# Reading a minibinder's interface with CspD

CspD is a small bacterial protein of the cold shock family, whose members bind single-stranded nucleic acids.

Target sequence: MHSGKVKWFNNAKGYGFILSDKSEEDLFAHYSAIQMDGYKTLKAGQEVNFETTPGPKGTHAVNIRPAEAKEQAEAN

The starting binder is a helical miniprotein of 93 residues: GPEEEEAARQYLAIMDLLMEELGFSPREAAEFIRAGMNMSPETILAILKEFLPDAKLYEKRPYTEEERREARRELEEVFRENGMAEYIDYLRQ

In silico complex, binder last:
């Protein structure tokens, strides 16, 4: 399980990027990978938890969800 | 140089894919590229091509010449913001 912040997300098109706390690499984020009740939206700067799927062309974020409160305040 | 020329062509291909296949406006496509500038354009293309089959449900429409000019203007602005002004000349070819 990983944590990071939404760098940018276009909710109308369902695509965006996440900046992982663990690495400098941006991660691609797709609407279908969002785990939320109700309408799935992400906002720039929103803290999220997610998993990654490694691939030869790049790593994608999956199981994306809002971060639990306060855990992010202790990050390095 | 030839590396910058290839990268500029790849960014233009990304704009075309976003607009033609995924239904992005010129502004939305430029915003996508701006947000993804930490990734190489080759990597971005590979990711987008992976998702194209799911996006075939969007109706394709021909670009107007004005839309093409707007897309290039938006991409040029992204290049200026990132210190890539050299790339602008390649787009005008």
């Amino acid at each position: 399980m990983h944590s990071g912040k939404v760098k940018w997300f276009n909710n109308a098109k369902g695509y965006g990027f996440i900046l992982s706390d663990k690495s400098e690499e941006d991660l691609f984020a797709h609407y279908s990978a969002i785990q939320m009740d109700g309408y799935k939206t992400l906002k720039a700067g929103q803290e999220v938890n997610f998993e990654t799927t490694p691939g030869p062309k790049g790593t994608h974020a999956v199981n994306i969800r809002p971060a639990e409160a306060k855990e992010q305040a202790e990050a390095n | 140089g030839p590396e910058e020329e290839e990268a500029a062509r790849q960014y233009l291909a990304i704009m075309d894919l976003l607009m033609e296949e995924l239904g992005f406006s010129p502004r939305e496509a430029a915003e996508f590229i701006r947000a993804g500038m930490n990734m190489s354009p080759e990597t971005i293309l590979a990711i987008l091509k992976e998702f194209l089959p799911d996006a075939k449900l969007y109706e394709k429409r021909p670009y107007t010449e004005e839309e093409r000019r707007e897309a290039r203007r938006e991409l040029e602005e992204v290049f200026r913001e990132n210190g890539m002004a050299e790339y602008i000349d390649y787009l005008r070819q």

The site is a face of the target's β-sheet, where the aromatic residues W8, Y15, F17, F28 and H30 lie among charged ones such as K7, K13, D26 and K57. The binder meets it with helices 2 and 3 and neighbouring loops. Every structure and outcome here comes from computation, with nothing measured at the bench. Each mutant is built on the current lead, initially the starting design, and compared with it.

## L22->M/E31->K/A35->S

What happens with methionine in a binder loop, and lysine and serine in helix 2? Predicted binding is reduced, and the mutant has no reliable placement. Previously, L22 touched target Y15, E31 touched W8, and A35 lay against W8 and F17. Any of the substitutions could disturb this cover over the target's rings.

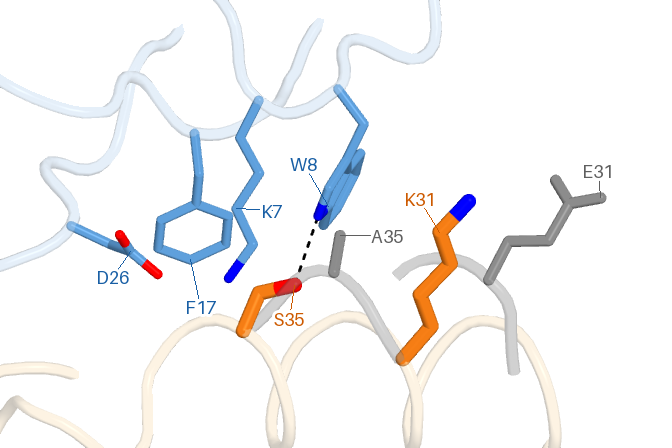
A35->S and E31->K near target K7, W8, F17 and D26, with old side chains gray, new ones orange and target residues blue. Only one of the repeated predictions is pictured each time, with dashes for its possible hydrogen bonds; the text goes by what most predictions agree on, which may be fewer bonds.

## R27->E/I33->L/G36->S/A46->R

Can helices 2 and 3 take these four substitutions? Predicted affinity falls, with no dependable pose. Binder R27 and I33 had no steady contacts, while G36 grazed target F17 and A46 touched K57. Serine may crowd the ring, or arginine may repel the lysine, but neither is tested alone.

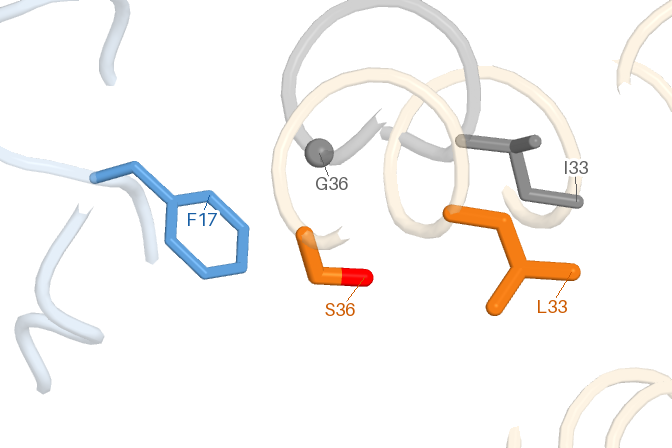
G36->S and I33->L, with target F17.

## E4->R/S40->K/K56->R

How does extra positive charge in helix 1 and the loops fare? Predicted binding improves, and this mutant becomes the current lead. None of these positions holds a steady contact before or after. Binder M39 gains contact with target L27 and F28, so the benefit may be indirect.

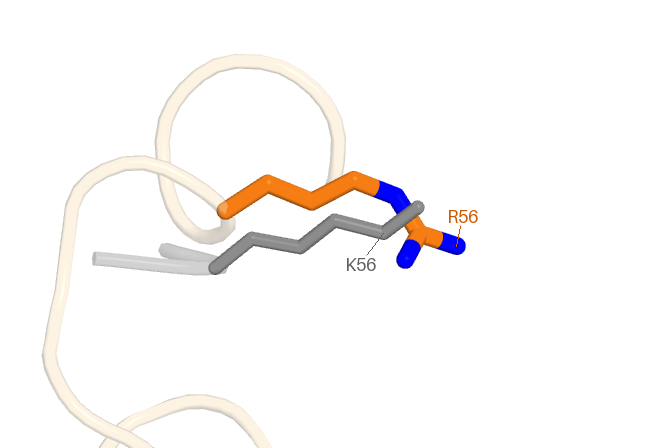
K56->R, with no target residue close enough to draw.

## G23->F/M39->F/L48->F

Do three more phenylalanines suit an aromatic site? Predicted affinity falls sharply, and no convincing complex forms. Binder G23 had a backbone hydrogen bond to target K13, M39 touched F17, L27 and F28, and L48 touched F28. A large ring might strain the glycine's loop or overfill a packed space, though the cause cannot be singled out.

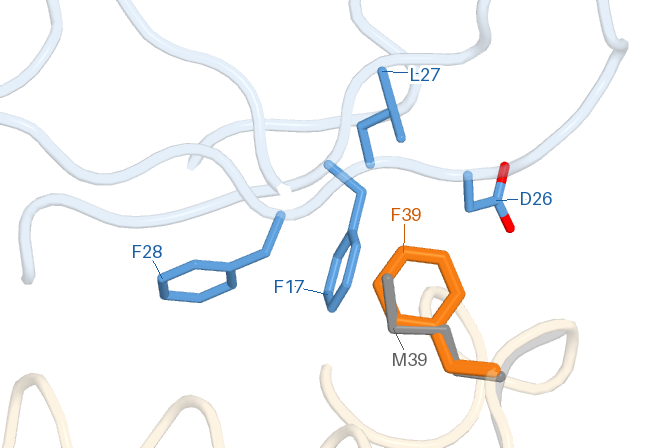
M39->F beside target F17, D26, L27 and F28.

## Q10->L/E42->A/L57->P/T64->S

What about substitutions scattered through helix 1, helix 3 and the loop beyond it? Predicted binding is improved, and all four are carried forward. Neither the old nor the new residues touch the target steadily. Proline may stiffen its loop, but the contacts do not explain the gain.

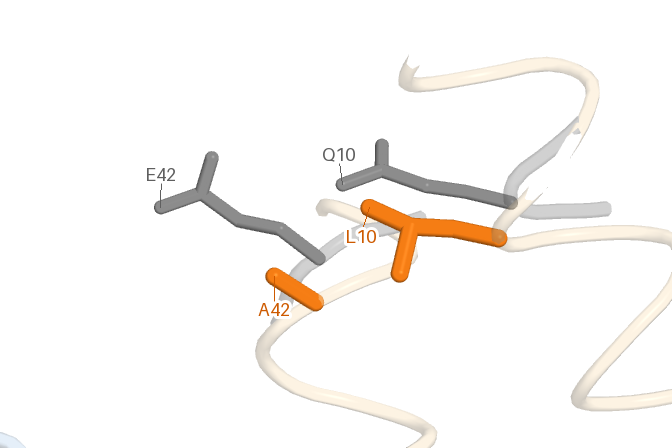
Q10->L and E42->A, with no target residue within drawing range.

## L22->V/A35->E/A55->F

What follows when one loop residue shrinks, another grows, and helix 2 gains an acid? Predicted binding is greatly reduced. Binder V22 loses leucine's contact with target Y15, and M39 loses L27. E35 keeps alanine's backbone hydrogen bond to K7 and its contacts with W8 and F17, but puts a charge beside those rings, which may be costly.

Binder F55 reaches target Y15, F28 and H30, where alanine only brushed Y15. New contacts evidently do not guarantee a better prediction.

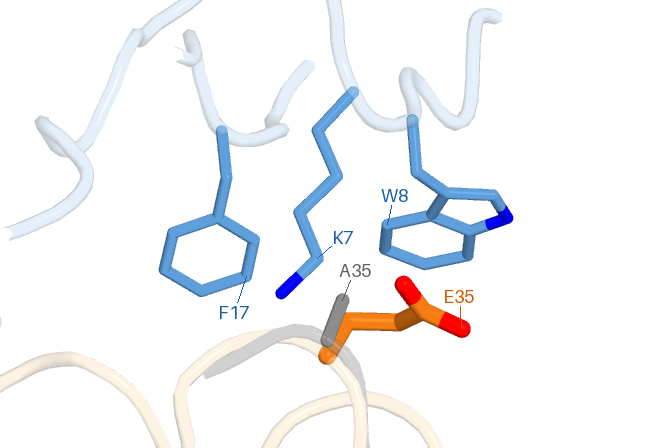
A35->E beside target K7, W8 and F17.

## P62->E

Does exchanging a loop proline for glutamate matter? Predicted binding is essentially unchanged, and the lead stays. Neither residue has a steady contact with the target.

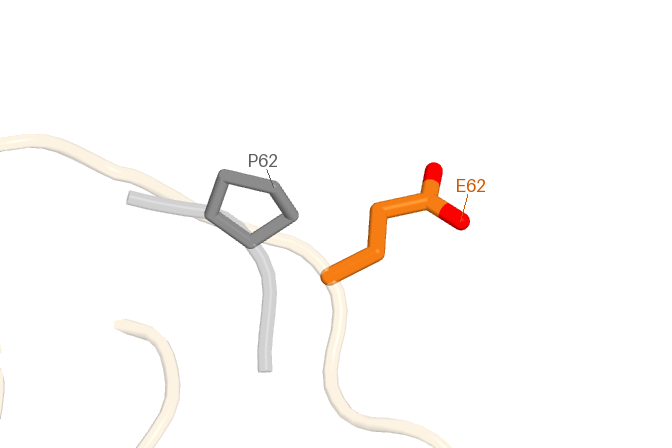
P62->E, with no target residue near enough to show.

## G1->S

And serine at the binder's N-terminus? Predicted affinity holds about level, so the substitution is set aside. Like glycine, serine makes no lasting contact.

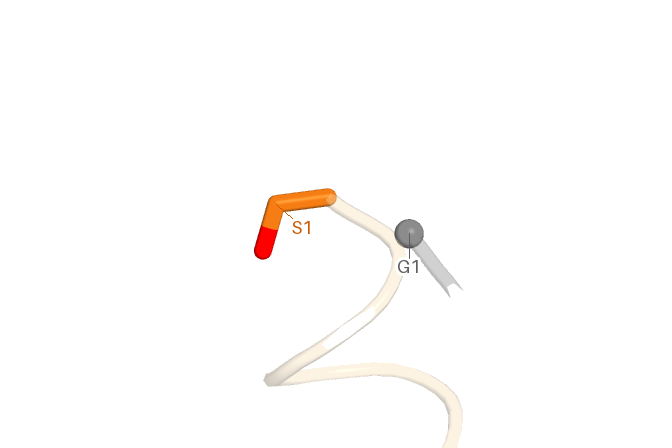
G1->S, with no target residue close enough to draw.

## E31->Q/A35->H/M39->F/R56->K

What if two helix 2 residues and two loop residues change together? Predicted binding is about the same, and the lead is retained. Binder Q31 still touches target W8, and H35 preserves alanine's contacts. F39 keeps F17 and L27 while adding D26 and F28, and binder I44 gains F17. In the lead, R56 now rests against target Y31, whereas lysine only skims A12.

Gains and losses may cancel. Phenylalanine can fit at binder position 39, which shifts suspicion for the earlier loss toward G23->F or L48->F, although the background differs.

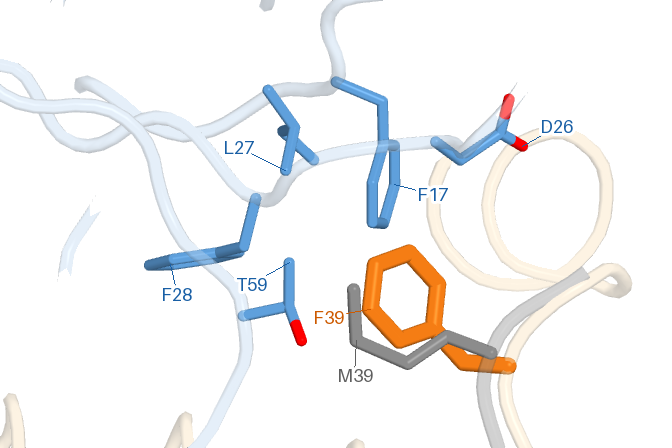
M39->F among target F17, D26, L27, F28 and T59.

## E28->R

What does reversing one charge in helix 2 do? Predicted affinity drops steeply, and the binder has no reliable pose. In the lead, binder E28 hydrogen-bonds to target N10 and forms a salt bridge with K13. Arginine cannot replace that bridge and would bring like charges together. As a lone substitution, this is the clearest evidence for a specific side-chain requirement.

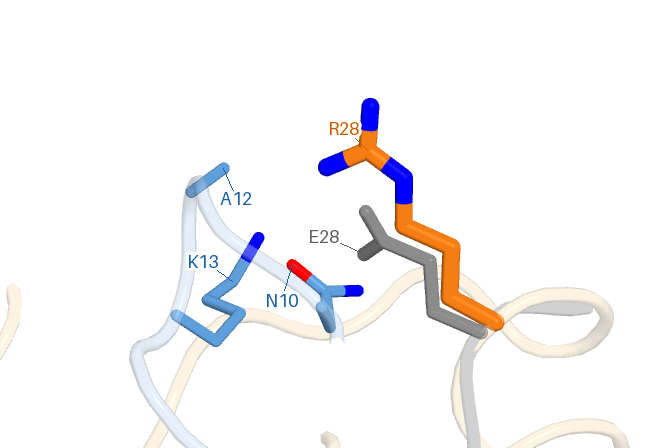
E28->R laid onto the earlier design's pose, near target N10, A12 and K13.

## E28->K/F32->M/E50->R/R56->Q

How does lysine at that position fare, alongside substitutions in helix 2, helix 3 and a loop? Predicted binding is much reduced, again without a trustworthy placement. Lysine also removes the partner of target K13, which could suffice. But binder F32 had covered target W8, Y15, F17 and F28, E50 had grazed K57, and R56 had touched Y31, so several losses may combine.

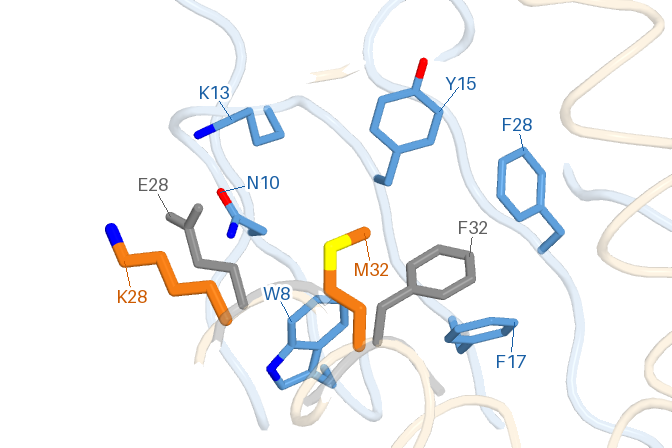
F32->M and E28->K laid onto the earlier design's pose, with target W8, N10, K13, Y15, F17 and F28.

## F32->V/G36->A/L48->M

Will different nonpolar residues serve in helices 2 and 3? Predicted affinity falls a long way, and the pose becomes uncertain. Valine probably cannot span the target rings that binder F32 covered. Alanine adds bulk where G36 approached target F17, and methionine changes the shape that L48 presented to Y15 and F28. Shape seems to matter as well as hydrophobicity.

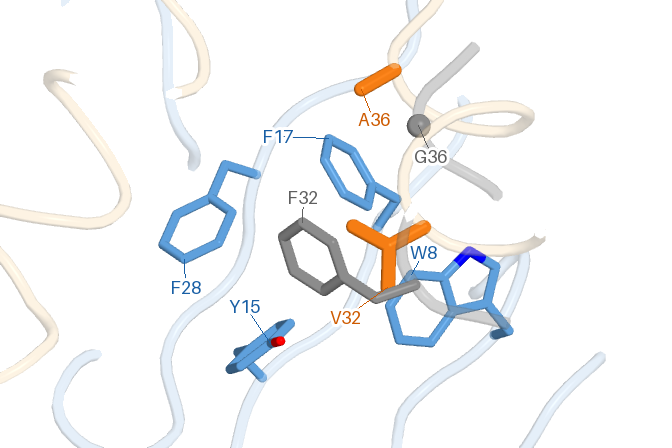
F32->V and G36->A beside target W8, Y15, F17 and F28.

## G1->S/L52->K/P62->E/A71->G

What happens when two earlier substitutions join new ones in helices 3 and 4? Predicted binding improves, giving a new lead. None of the four positions contacts the target steadily, before or after, but binder R56 and Y58 now reach target K13, suggesting that their loop settles differently. G1->S and P62->E were neutral alone, so the gain probably involves L52->K, A71->G or the combination.

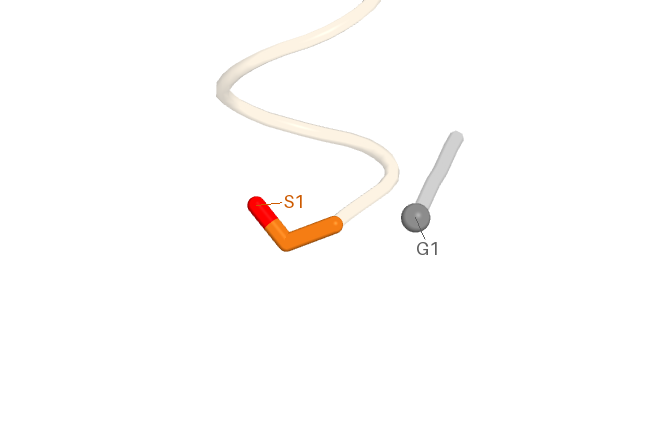
G1->S, with no target residue within drawing range.

## F24->L/F32->L/I47->D/P57->K

Can leucines replace two rings while helix 3 and a loop gain charges? Predicted binding is heavily reduced, with no well-defined complex. Binder F24 had lain against target K13 and Y15, F32 against the aromatic cluster, and I47 against F28 and G58, while P57 brushed A12. Leucine offers less flat surface, and aspartate would be costly to bury beside F28. Either could contribute.

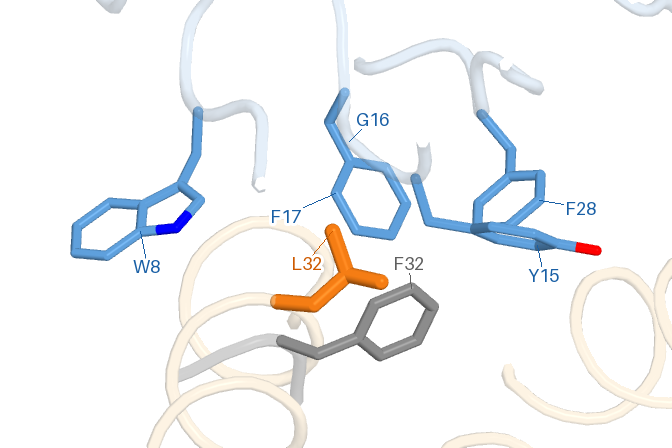
F32->L beside target W8, Y15, G16, F17 and F28.

## M15->R

What does a single arginine in helix 1 do? Predicted affinity rises, and the mutant takes over as lead. The gain belongs to this substitution, yet neither methionine nor arginine steadily touches the target. An effect on the binder's own fold or charge is possible, but the contacts give no explanation.

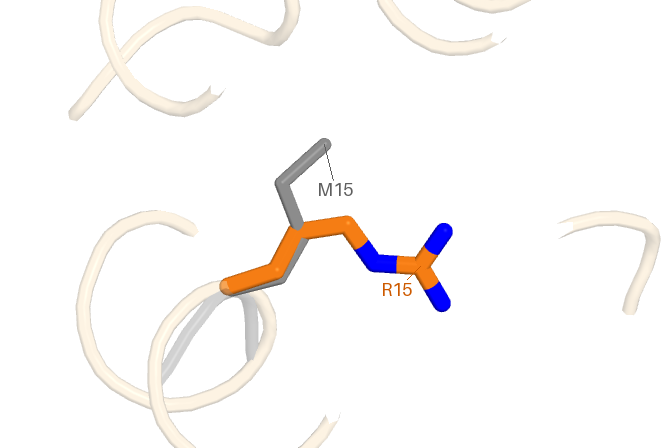
M15->R, with no target residue near enough to show.

## G23->D/A35->Y/E50->D/Y58->Q

What comes of two aspartates, a tyrosine in helix 2 and a glutamine in a loop? Predicted binding is reduced. Binder D23 loses glycine's backbone hydrogen bond to target K13 and only grazes that residue. Y35 keeps alanine's contacts and also leans on K7, while Q58 touches K13 as tyrosine did. D50 forms a salt bridge with target K57, where glutamate had brushed H60.

Elsewhere, binder E28, M39 and P53 add contacts with target K13, D26 and H30, respectively. The lost backbone bond may outweigh these additions, but no mutant isolates it.

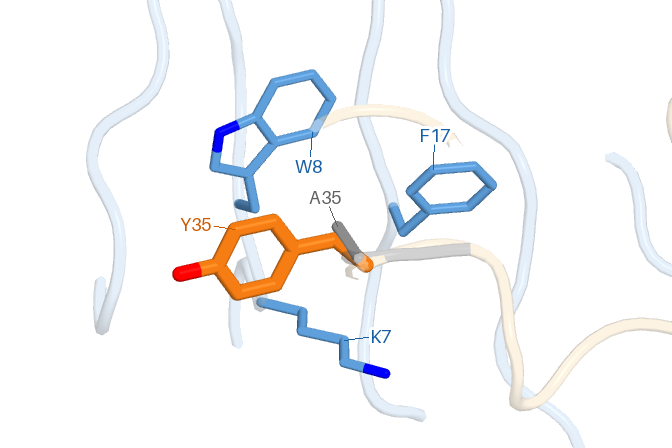
A35->Y beside target K7, W8 and F17.

## What the predictions favor

The best design is the lead produced by M15->R, with a confidently modelled interface and predicted binding far better than at the start. It also carries E4->R/S40->K/K56->R, Q10->L/E42->A/L57->P/T64->S and G1->S/L52->K/P62->E/A71->G.

Final sequence: SPEREEAARLYLAIRDLLMEELGFSPREAAEFIRAGMNMKPATILAILKEFKPDARPYEKREYSEEERREGRRELEEVFRENGMAEYIDYLRQ

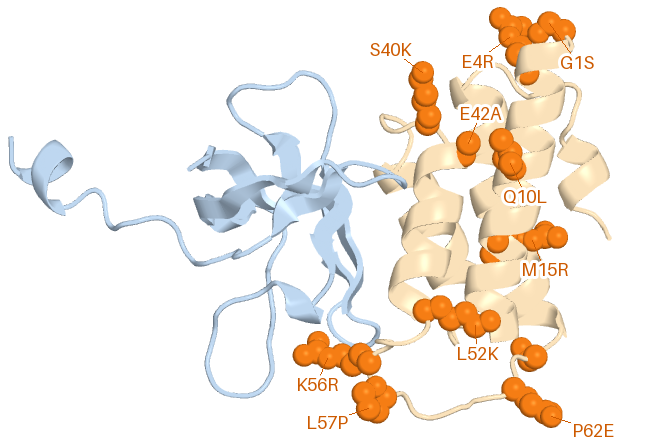
The whole final complex, with the target pale blue, the binder pale orange and side chains that differ from the start as orange spheres.

Every retained substitution was made at a position then lacking steady contact. One of them, binder R56, ends up hydrogen-bonding to the backbone of target N11 and K40 and lying against K13, Y31 and Y39.

Across the target's aromatic face, the predictions favor a fitted nonpolar surface. Binder F32 sits at its centre, supported by L22, F24, I47, L48 and F51, with methionine or possibly phenylalanine at 39. Alanine suits binder position 35, where histidine also appears tolerable. At the rim, they favor an acid at binder position 28 for target N10 and K13, and glycine at 23 for the backbone bond to K13.

The firmest thing to avoid is positive charge at binder position 28. More tentatively, since these changes came in groups, avoid replacing F32, enlarging G23 or G36, or putting acids at 35 and 47 against the target's rings. The predictions favor preserving this core and seeking gains in the binder around it.